# Fitting an antibody to a GRAM domain-containing protein

An arginine sits beside an isoleucine on a loop of the target, a GRAM domain-containing protein from Sporomusaceae. The site around it also includes many glutamates and strands bearing tyrosine, leucine and phenylalanine. The binder is an antibody Fv.

Target sequence: MYQFPLEESERILRKSLASMTTEGDSFNGAIYLTNERIVFVGYLLEITNKYLEEVPLEHIEAIAPATSLWLIPNAIVLKTIRGRSLKFVVGGRDAWLNEIKLQQRNIGVR

Starting design: VH: QVQLQQSAAELARPGASVKMSCKASGYISISIYIHWVKQRPGQGLEWIGYILPLLDKIEYNQNFKDKTTLTADKSSSTAYMQLNSLTSEDSAVYYCARIQWDPRRRYWGQGTLVTVSA VL: DIVLTQSPASLAVSLGQRATISCRASESVTYKRVNLFNWFQQTPGQPPKLLIYGASRLKSGVPARFSGSGSGTDFSLNIHPMEEDDTAMYFCQQDVQYRLTFGGGTKLEIK

Folding the sequences together gives this model.
């Protein structure tokens, strides 16, 4: 599984292998939910360094279930407050969606 | 740790060009936004532009559109900025920065000093 | 593009007193109660360092004498009590666009 630095008091709540699609490009990697953000860590076969995409939970404008090719119900679509759209194909999609929504509610209490 | 290492200071004559580099090390990638910022001595920060190699996207501040060229090499995790047609007004420190959505995860290089003198 | 007007350009404050720096955006930087607005500190010869994000949230390790406030178009940075280590340049930054814009900066020094 991939790694990335955590902030003080930040902890990983859920992690899975996943693919991410944004603006027509797809990447294989891992998705993480923390108490602060969604992180995707991915790679291209030709790149020795990994790359990191992150969205703070408070910057998520909308999140909804979605399908992958052939209408398989294994994806979520995340839209940011800046209008960017990220699609994640991940096992246990409904659990991911529910946990993300739970953590969004929790950041108002912090 | 995460580092952006910028190339050494440049001394150049008016009318010349210089090309500086910004190399990412550690876990970070230049496939996400790499921004360039100019700061003349004792002055503020001027945004030059960004390159997003992941999506083949480059945007320039209009004031720098004809002055600068941004490129990147994803395989070496290196971004480049070339300054053209140098004048004394180009004498400044130039920073690269890796910009993420979360402002706490934005990393700056140490700066490259460019001095233009006859 | 969003223009940030920072004031004052220079400020001298007695040790132990309050320093206040203002920044006004040409259009709102608040979206669904999220302030896309940050404050930076820069000492000579160093790159800028984040102090406050989301207008009012302190970055880890920043002393509690720093505070930020505001929403929409009007924002303030406060330092109280002023200490010698706080002599620096301070910049506001909007976070709405991929195009970074900064305020013109405020040079803060001990009176």
């Amino acid at each position: 599984m991939y790694q990335f630095p955590l902030e003080e008091s930040e902890r990983i709540l859920r992690k899975s292998l996943a693919s991410m699609t944004t603006e027509g490009d797809s990447f294989n990697g891992a998705i993480y939910l923390t108490n602060e953000r969604i992180v995707f860590v991915g790679y291209l076969l030709e790149i020795t360094n990994k790359y990191l995409e992150e969205v703070p939970l408070e910057h998520i404008e909308a999140i909804a279930p979605a399908t992958s090719l052939w209408l398989i119900p294994n994806a979520i679509v995340l839209k940011t407050i800046r209008g960017r759209s990220l699609k994640f194909v991940v096992g246990g999609r409904d659990a991911w969606l529910n946990e993300i929504k739970l953590q969004q509610r929790n950041i108002g209490v912090r | 740790q995460v580092q952006l290492q910028q190339s050494a200071a440049e001394l150049a004559r008016p009318g010349a060009s210089v090309k500086m580099s910004c190399k990412a090390s550690g876990y970070i990638s230049i496939s996400i936004y790499i921004h360039w910022v100019k700061q003349r001595p004792g002055q503020g920060l001027e945004w030059i532009g960004y390159i997003l190699p992941l999506l083949d996207k480059i945007e320039y501040n209009q004031n720098f559109k004809d002055k600068t060229t941004l490129t990147a090499d994803k395989s070496s995790s290196t971004a480049y900025m070339q300054l053209n047609s140098l004048t004394s007004e180009d004498s400044a420190v130039y920073y690269c920065a890796r910009i993420q959505w979360d402002p706490r995860r934005r990393y700056w290089g140490q700066g490259t000093l460019v001095t233009v003198s006859a | 593009d969003i223009v940030l007007t920072q004031s004052p350009a220079s400020l001298a404050v007695s040790l132990g007193q309050r320093a206040t720096i203002s920044c006004r955006a040409s259009e709102s930087v608040t979206y669904k109660r999220v302030n896309l607005f940050n404050w930076f500190q820069q000492t000579p010869g160093q790159p800028p360092k984040l102090l406050i994000y989301g207008a009012s949230r302190l970055k880890s390790g920043v002393p509690a004498r720093f505070s930020g406030s505001g929403s929409g178009t009007d924002f303030s940075l406060n330092i109280h009590p002023m200490e010698e280590d706080d002599t620096a340049m301070y910049f506001c930054q909007q976070d709405v666009q991929y195009r970074l814009t900064f305020g013109g900066g405020t040079k803060l020094e001990i009176k």

All structures and outcomes here come from a structural model, so they are plausible predictions that no experiment has checked. Numbering runs sequentially along each chain. Binder residues are marked VH or VL, and unmarked residues belong to the target. Each step alters the parent, the best design so far.

## VH Tyr33Phe

What does removing this CDR-H1 hydroxyl do? VH Tyr33Phe leaves predicted affinity about the same, so the parent stays. The tyrosine only grazes Arg84 and the phenylalanine makes no lasting contact, suggesting there is little to lose.

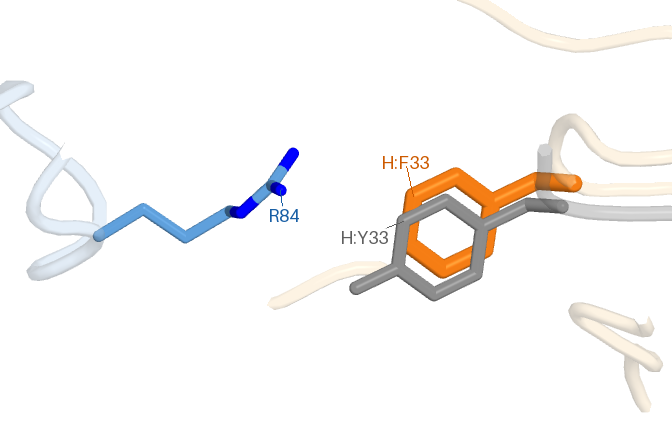
VH Tyr33Phe near target Arg84, with the old side chain gray, the new one orange and target residues blue. The close-ups each come from a single predicted structure, whose polar contacts are dashed; the text counts only contacts that most of the models share.

## VL Ser60Thr

Does an extra methyl group in CDR-L2 matter? Predicted binding holds steady with VL Ser60Thr, which is not kept. The serine's hydrogen bond to Glu8 fades to a faint contact, so that bond seems dispensable.

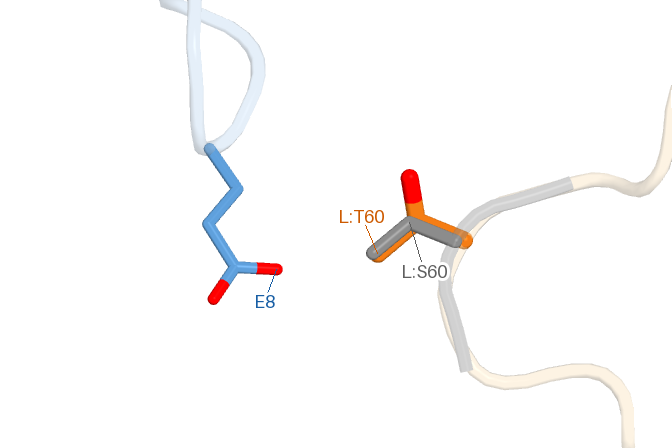
VL Ser60Thr beside target Glu8.

## VH Arg105Gly

What happens when this CDR-H3 side chain is removed? VH Arg105Gly brings no clear predicted gain or loss, and the parent stays. Salt bridges to Glu7, Glu10 and Glu54 disappear, but so does a close approach to the positive Arg37, which now pairs with VH Asp102. These effects may offset each other.

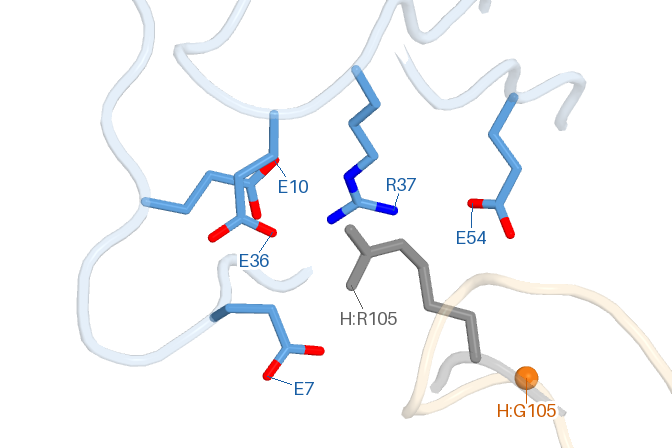
VH Arg105Gly among target Glu7, Glu10, Glu36, Arg37 and Glu54.

## VH Ile28Val and VH Ser31Asp

How does CDR-H1 take a shorter side chain and a new acid? With VH Ile28Val and VH Ser31Asp, predicted affinity is essentially unchanged, and neither is kept. The valine gives up a marginal contact with Lys50. The aspartate only skims Lys50 and Tyr51, forming no salt bridge, where the serine rests against Tyr51.

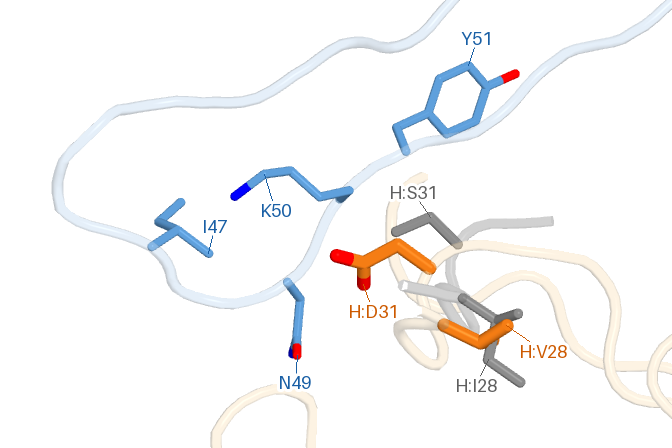
VH Ile28Val and VH Ser31Asp near target Ile47, Asn49, Lys50 and Tyr51.

## VH Gly26Tyr and VL Tyr98Asn

What if CDR-H1 acquires a tyrosine while CDR-L3 sheds one? VH Gly26Tyr with VL Tyr98Asn gives a predicted gain, and the pair makes the new parent. Neither new residue contacts the target consistently. The light contacts of VL Tyr98 with Arg82 and Arg84 vanish, as does the bond from VL Ser60 to Glu8. The contacts do not explain this result.

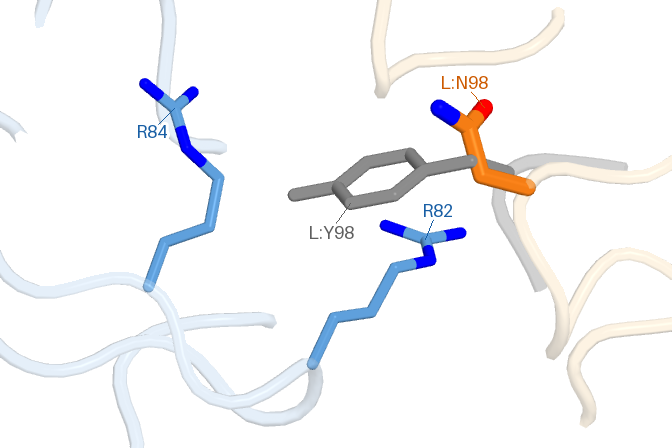
VL Tyr98Asn near target Arg82 and Arg84.

## VH Leu54Ile and VH Arg104Ala

What follows from moving a branch in CDR-H2 and trimming a CDR-H3 arginine? Predicted affinity falls with VH Leu54Ile and VH Arg104Ala, so both are dropped. The isoleucine retains the leucine's contacts with Leu44 and Tyr51 and adds Phe27. The alanine loses the arginine's salt bridge to Glu36 and most of its contact with Glu7. The missing charge is a plausible cause, though the changes are not separated.

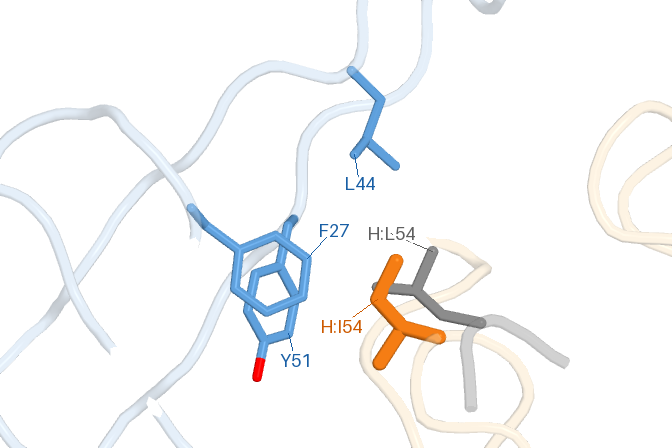
VH Leu54Ile beside target Phe27, Leu44 and Tyr51.

## VL Val34Leu and VL Asp95Tyr

How do bulkier residues fare in CDR-L1 and CDR-L3? Predicted binding is weaker with VL Val34Leu and VL Asp95Tyr, and the parent stays. The leucine keeps the valine's contact with Ile81 but trades Glu58 for His59. The tyrosine loses the aspartate's salt bridge and backbone hydrogen bond to Arg82, and the antibody moves on the target. Releasing Arg82 may be costly, but either change could contribute.

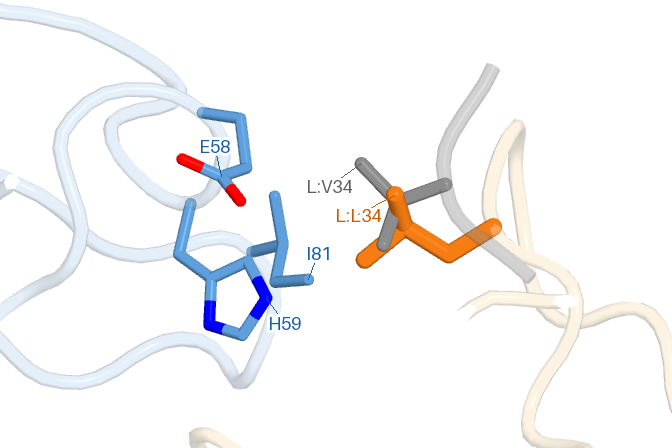
VL Val34Leu near target Glu58, His59 and Ile81.

## VH Ser31Asn and VL Leu36Arg

What do an amide in CDR-H1 and a positive charge in CDR-L1 do? VH Ser31Asn with VL Leu36Arg brings a large predicted loss and is discarded. In the parent, the serine lies against Tyr51 and the leucine against Ile81. The variant cannot be placed reliably on the target, so its contacts are unknown. An arginine might suit hydrophobic Ile81 and positive Arg82 poorly, but that is conjecture.

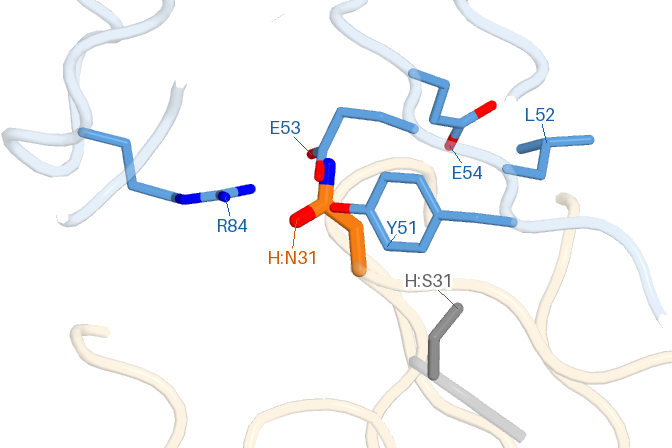
VH Ser31Asn, laid onto the parent's pose, near target Tyr51, Leu52, Glu53, Glu54 and Arg84.

## VH Ser29Thr and VH Asp102Asn

What comes of adding a methyl to CDR-H1 and neutralizing a CDR-H3 acid? Predicted affinity falls with VH Ser29Thr and VH Asp102Asn, and neither is kept. The threonine settles onto Leu52, which the serine only brushes. The asparagine removes a negative charge near Glu54 but also loses a backbone hydrogen bond to it. That bond might outweigh the benefits, although the paired changes leave the cause open.

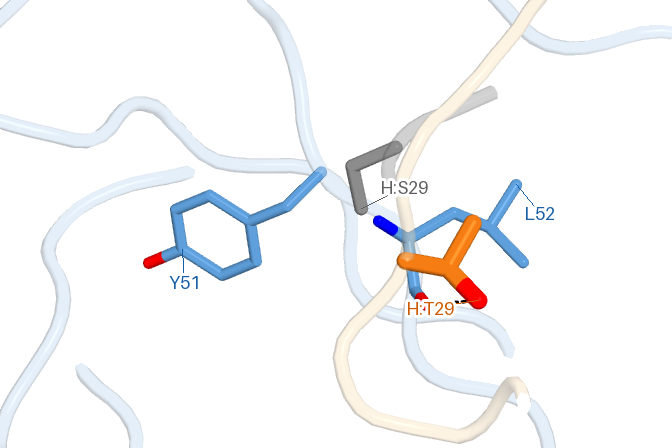
VH Ser29Thr near target Tyr51 and Leu52, with the parent laid onto the new pose.

## VH Tyr26Gly

What happens when the original glycine returns? VH Tyr26Gly leaves predicted binding about level, and the parent retains its tyrosine. Neither residue has a persistent target contact. Because this variant differs from the start only by VL Tyr98Asn, that change probably accounts for the earlier predicted gain.

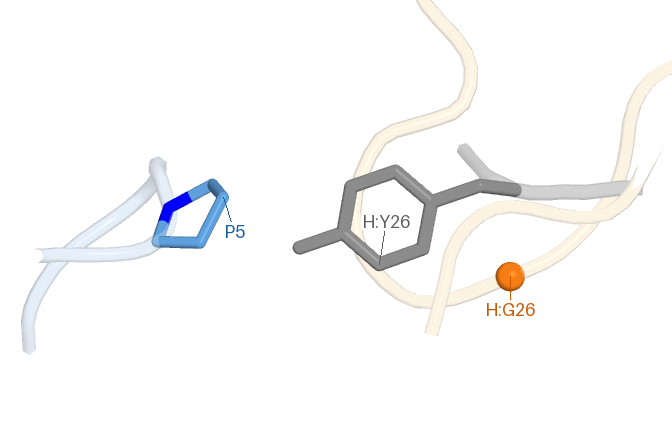
VH Tyr26Gly shown with target Pro5.

## VH Tyr27Ser

Does the neighboring aromatic ring matter? VH Tyr27Ser produces a predicted loss and is set aside. The tyrosine has only a glancing contact with Lys50, and the serine has no stable one. Farther away, VH Arg105 swaps its Glu54 salt bridge for Glu10 and Glu36, while VH Arg104 draws back from Glu7 and VL Val34 from Glu58. The ring may therefore help position the loops indirectly.

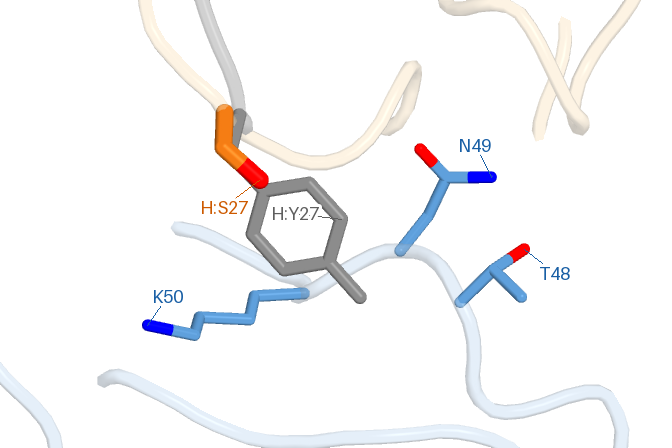
VH Tyr27Ser near target Thr48, Asn49 and Lys50.

## VL Arg57Glu

What does reversing a CDR-L2 charge do? Predicted affinity hardly moves with VL Arg57Glu, so the parent stays. The salt bridge to Glu58 disappears and the glutamate finds no regular partner, while VH Ile32 gains contact with Leu52. The bridge may be worth little, or the new packing may compensate.

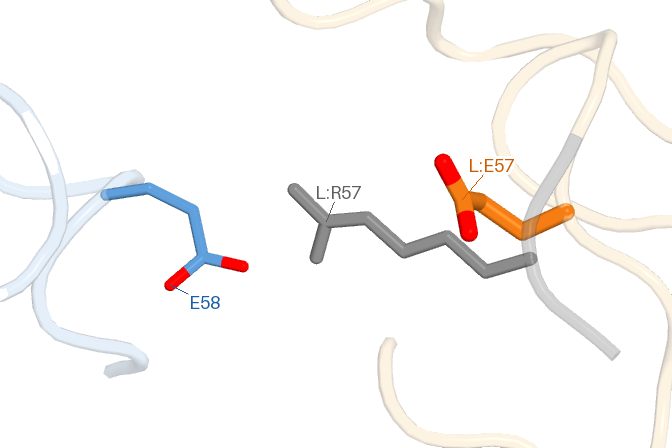
VL Arg57Glu beside target Glu58.

## VL Asp95Glu

What if the CDR-L3 acid grows by one carbon? Predicted affinity rises with VL Asp95Glu, which enters the parent. The glutamate preserves the salt bridge and backbone hydrogen bond to Arg82 and also lies against that residue. VL Asn98 now meets Arg82 too, and VH Leu55 reaches Tyr51. The extra length appears to improve the fit while retaining the charge that tyrosine lacks here.

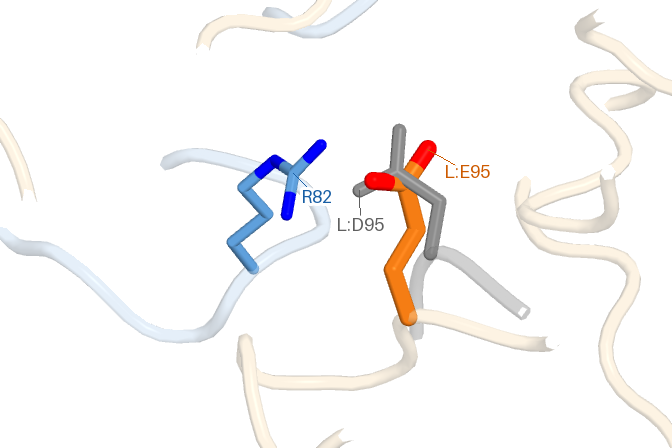
VL Asp95Glu beside target Arg82.

## VH Leu54Phe

How does an aromatic ring fare in CDR-H2? Predicted binding is stronger with VH Leu54Phe, and it is carried forward. Like leucine, phenylalanine contacts Leu44 and Tyr51, but it also reaches Asn49 and Lys50. A broad, flat ring plausibly covers this loop and strand more fully. Nearby, VH Ile32 gains contact with Leu52, while VH Ser31 loses a hydrogen bond to the Leu52 backbone.

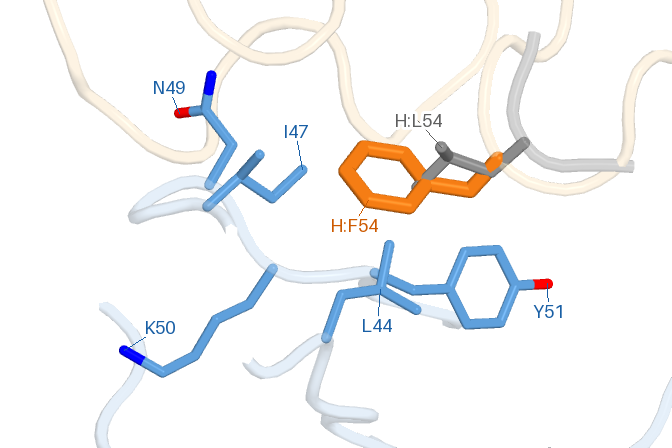
VH Leu54Phe among target Leu44, Ile47, Asn49, Lys50 and Tyr51.

## VH Ile30Tyr

And how does a ring fare at this CDR-H1 position? VH Ile30Tyr gives a predicted loss and is not kept. The isoleucine has no sustained contact, whereas the tyrosine lies against Thr22, Glu23, Asp25, Phe27 and Tyr51. It hydrogen bonds to Asp25 and, through its backbone, to Tyr51 and Arg84. However, the antibody shifts, taking VH Ile28 and VH Ile32 off Leu52 and VH Phe54 off Lys50. The new contacts apparently do not repay that disruption.

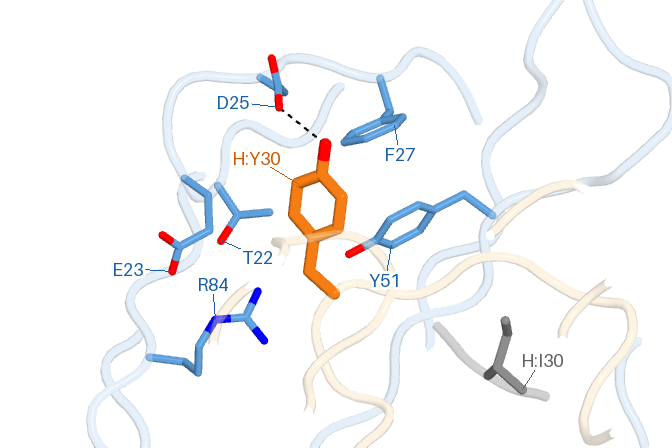
VH Ile30Tyr near target Thr22, Glu23, Asp25, Phe27, Tyr51 and Arg84, with the parent laid onto the new pose.

## VH Pro103Gly and VL Leu36Phe

What do a more flexible CDR-H3 and a ring in CDR-L1 bring? Predicted binding is weaker with VH Pro103Gly and VL Leu36Phe, so the parent stays. Unlike the proline, the glycine grazes Glu54, Pro56 and His59, and the phenylalanine firms up the leucine's loose contacts with Ile81 and Arg82. Yet the antibody again moves and sheds the same contacts with Leu52 and Lys50. Either change could be responsible.

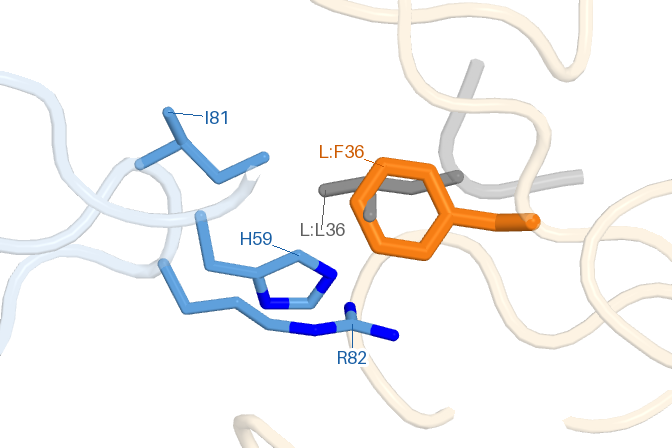
VL Leu36Phe near target His59, Ile81 and Arg82.

## VH Arg104Tyr

What happens when a ring replaces this CDR-H3 charge? Predicted affinity falls sharply with VH Arg104Tyr, which is discarded. The tyrosine touches Glu7 and Glu36 but cannot reproduce the arginine's salt bridges to them. The binder also shifts, again losing packing against Leu52 and Lys50. Together with the alanine variant, this suggests that positive charge matters here more than bulk.

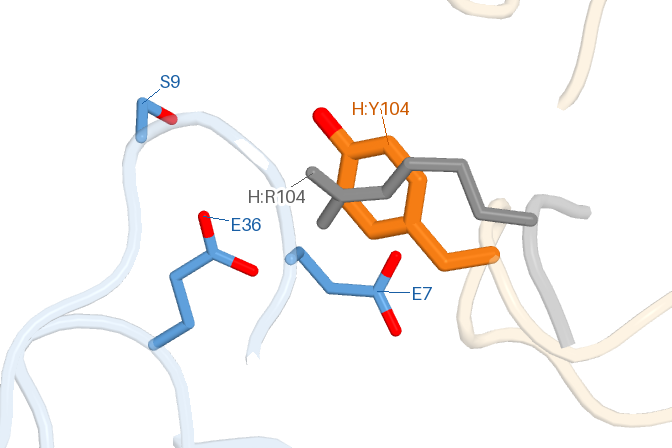
VH Arg104Tyr near target Glu7, Ser9 and Glu36.

## The resulting design

The best design emerges from the VH Leu54Phe step and also carries VH Gly26Tyr, VL Asp95Glu and VL Tyr98Asn. Its predicted binding is far stronger than that of the start, and its interface is modelled with moderate confidence.

Final design: VH: QVQLQQSAAELARPGASVKMSCKASYYISISIYIHWVKQRPGQGLEWIGYILPFLDKIEYNQNFKDKTTLTADKSSSTAYMQLNSLTSEDSAVYYCARIQWDPRRRYWGQGTLVTVSA VL: DIVLTQSPASLAVSLGQRATISCRASESVTYKRVNLFNWFQQTPGQPPKLLIYGASRLKSGVPARFSGSGSGTDFSLNIHPMEEDDTAMYFCQQEVQNRLTFGGGTKLEIK

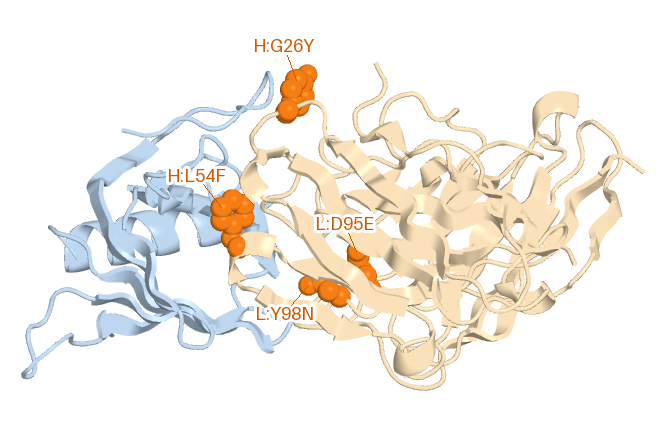
The final complex, with the target pale blue, the binder pale orange and side chains that differ from the start as orange spheres.

## What this target wants from a binder

The predictions favor complementary charges at particular places: arginine at VH 104 for Glu7 and Glu36, and an acid at VL 95 for Arg82, with glutamate preferred to aspartate. Beside that acid, asparagine appears to suit VL 98 better than tyrosine. Other salt bridges seem less important, since VH Arg105 and VL Arg57 can each be replaced with little predicted effect.

They also favor phenylalanine at VH 54, spread over Leu44, Asn49, Lys50 and Tyr51, and retaining tyrosine at VH 27. In the final model, hydrophobic VH Ile28 and VH Ile32 cover Leu52, while VL Tyr31 and VL Val34 cover Ile81.

The predictions argue against removing the charge at VH 104 or placing tyrosine at VH 30. Less certainly, because the evidence comes from paired changes, they discourage tyrosine at VL 95, arginine or phenylalanine at VL 36, and replacing VH Asp102 or VH Pro103. Added bulk is favored where it extends an existing contact, and disfavored where it moves the antibody and disturbs the packing around Leu52.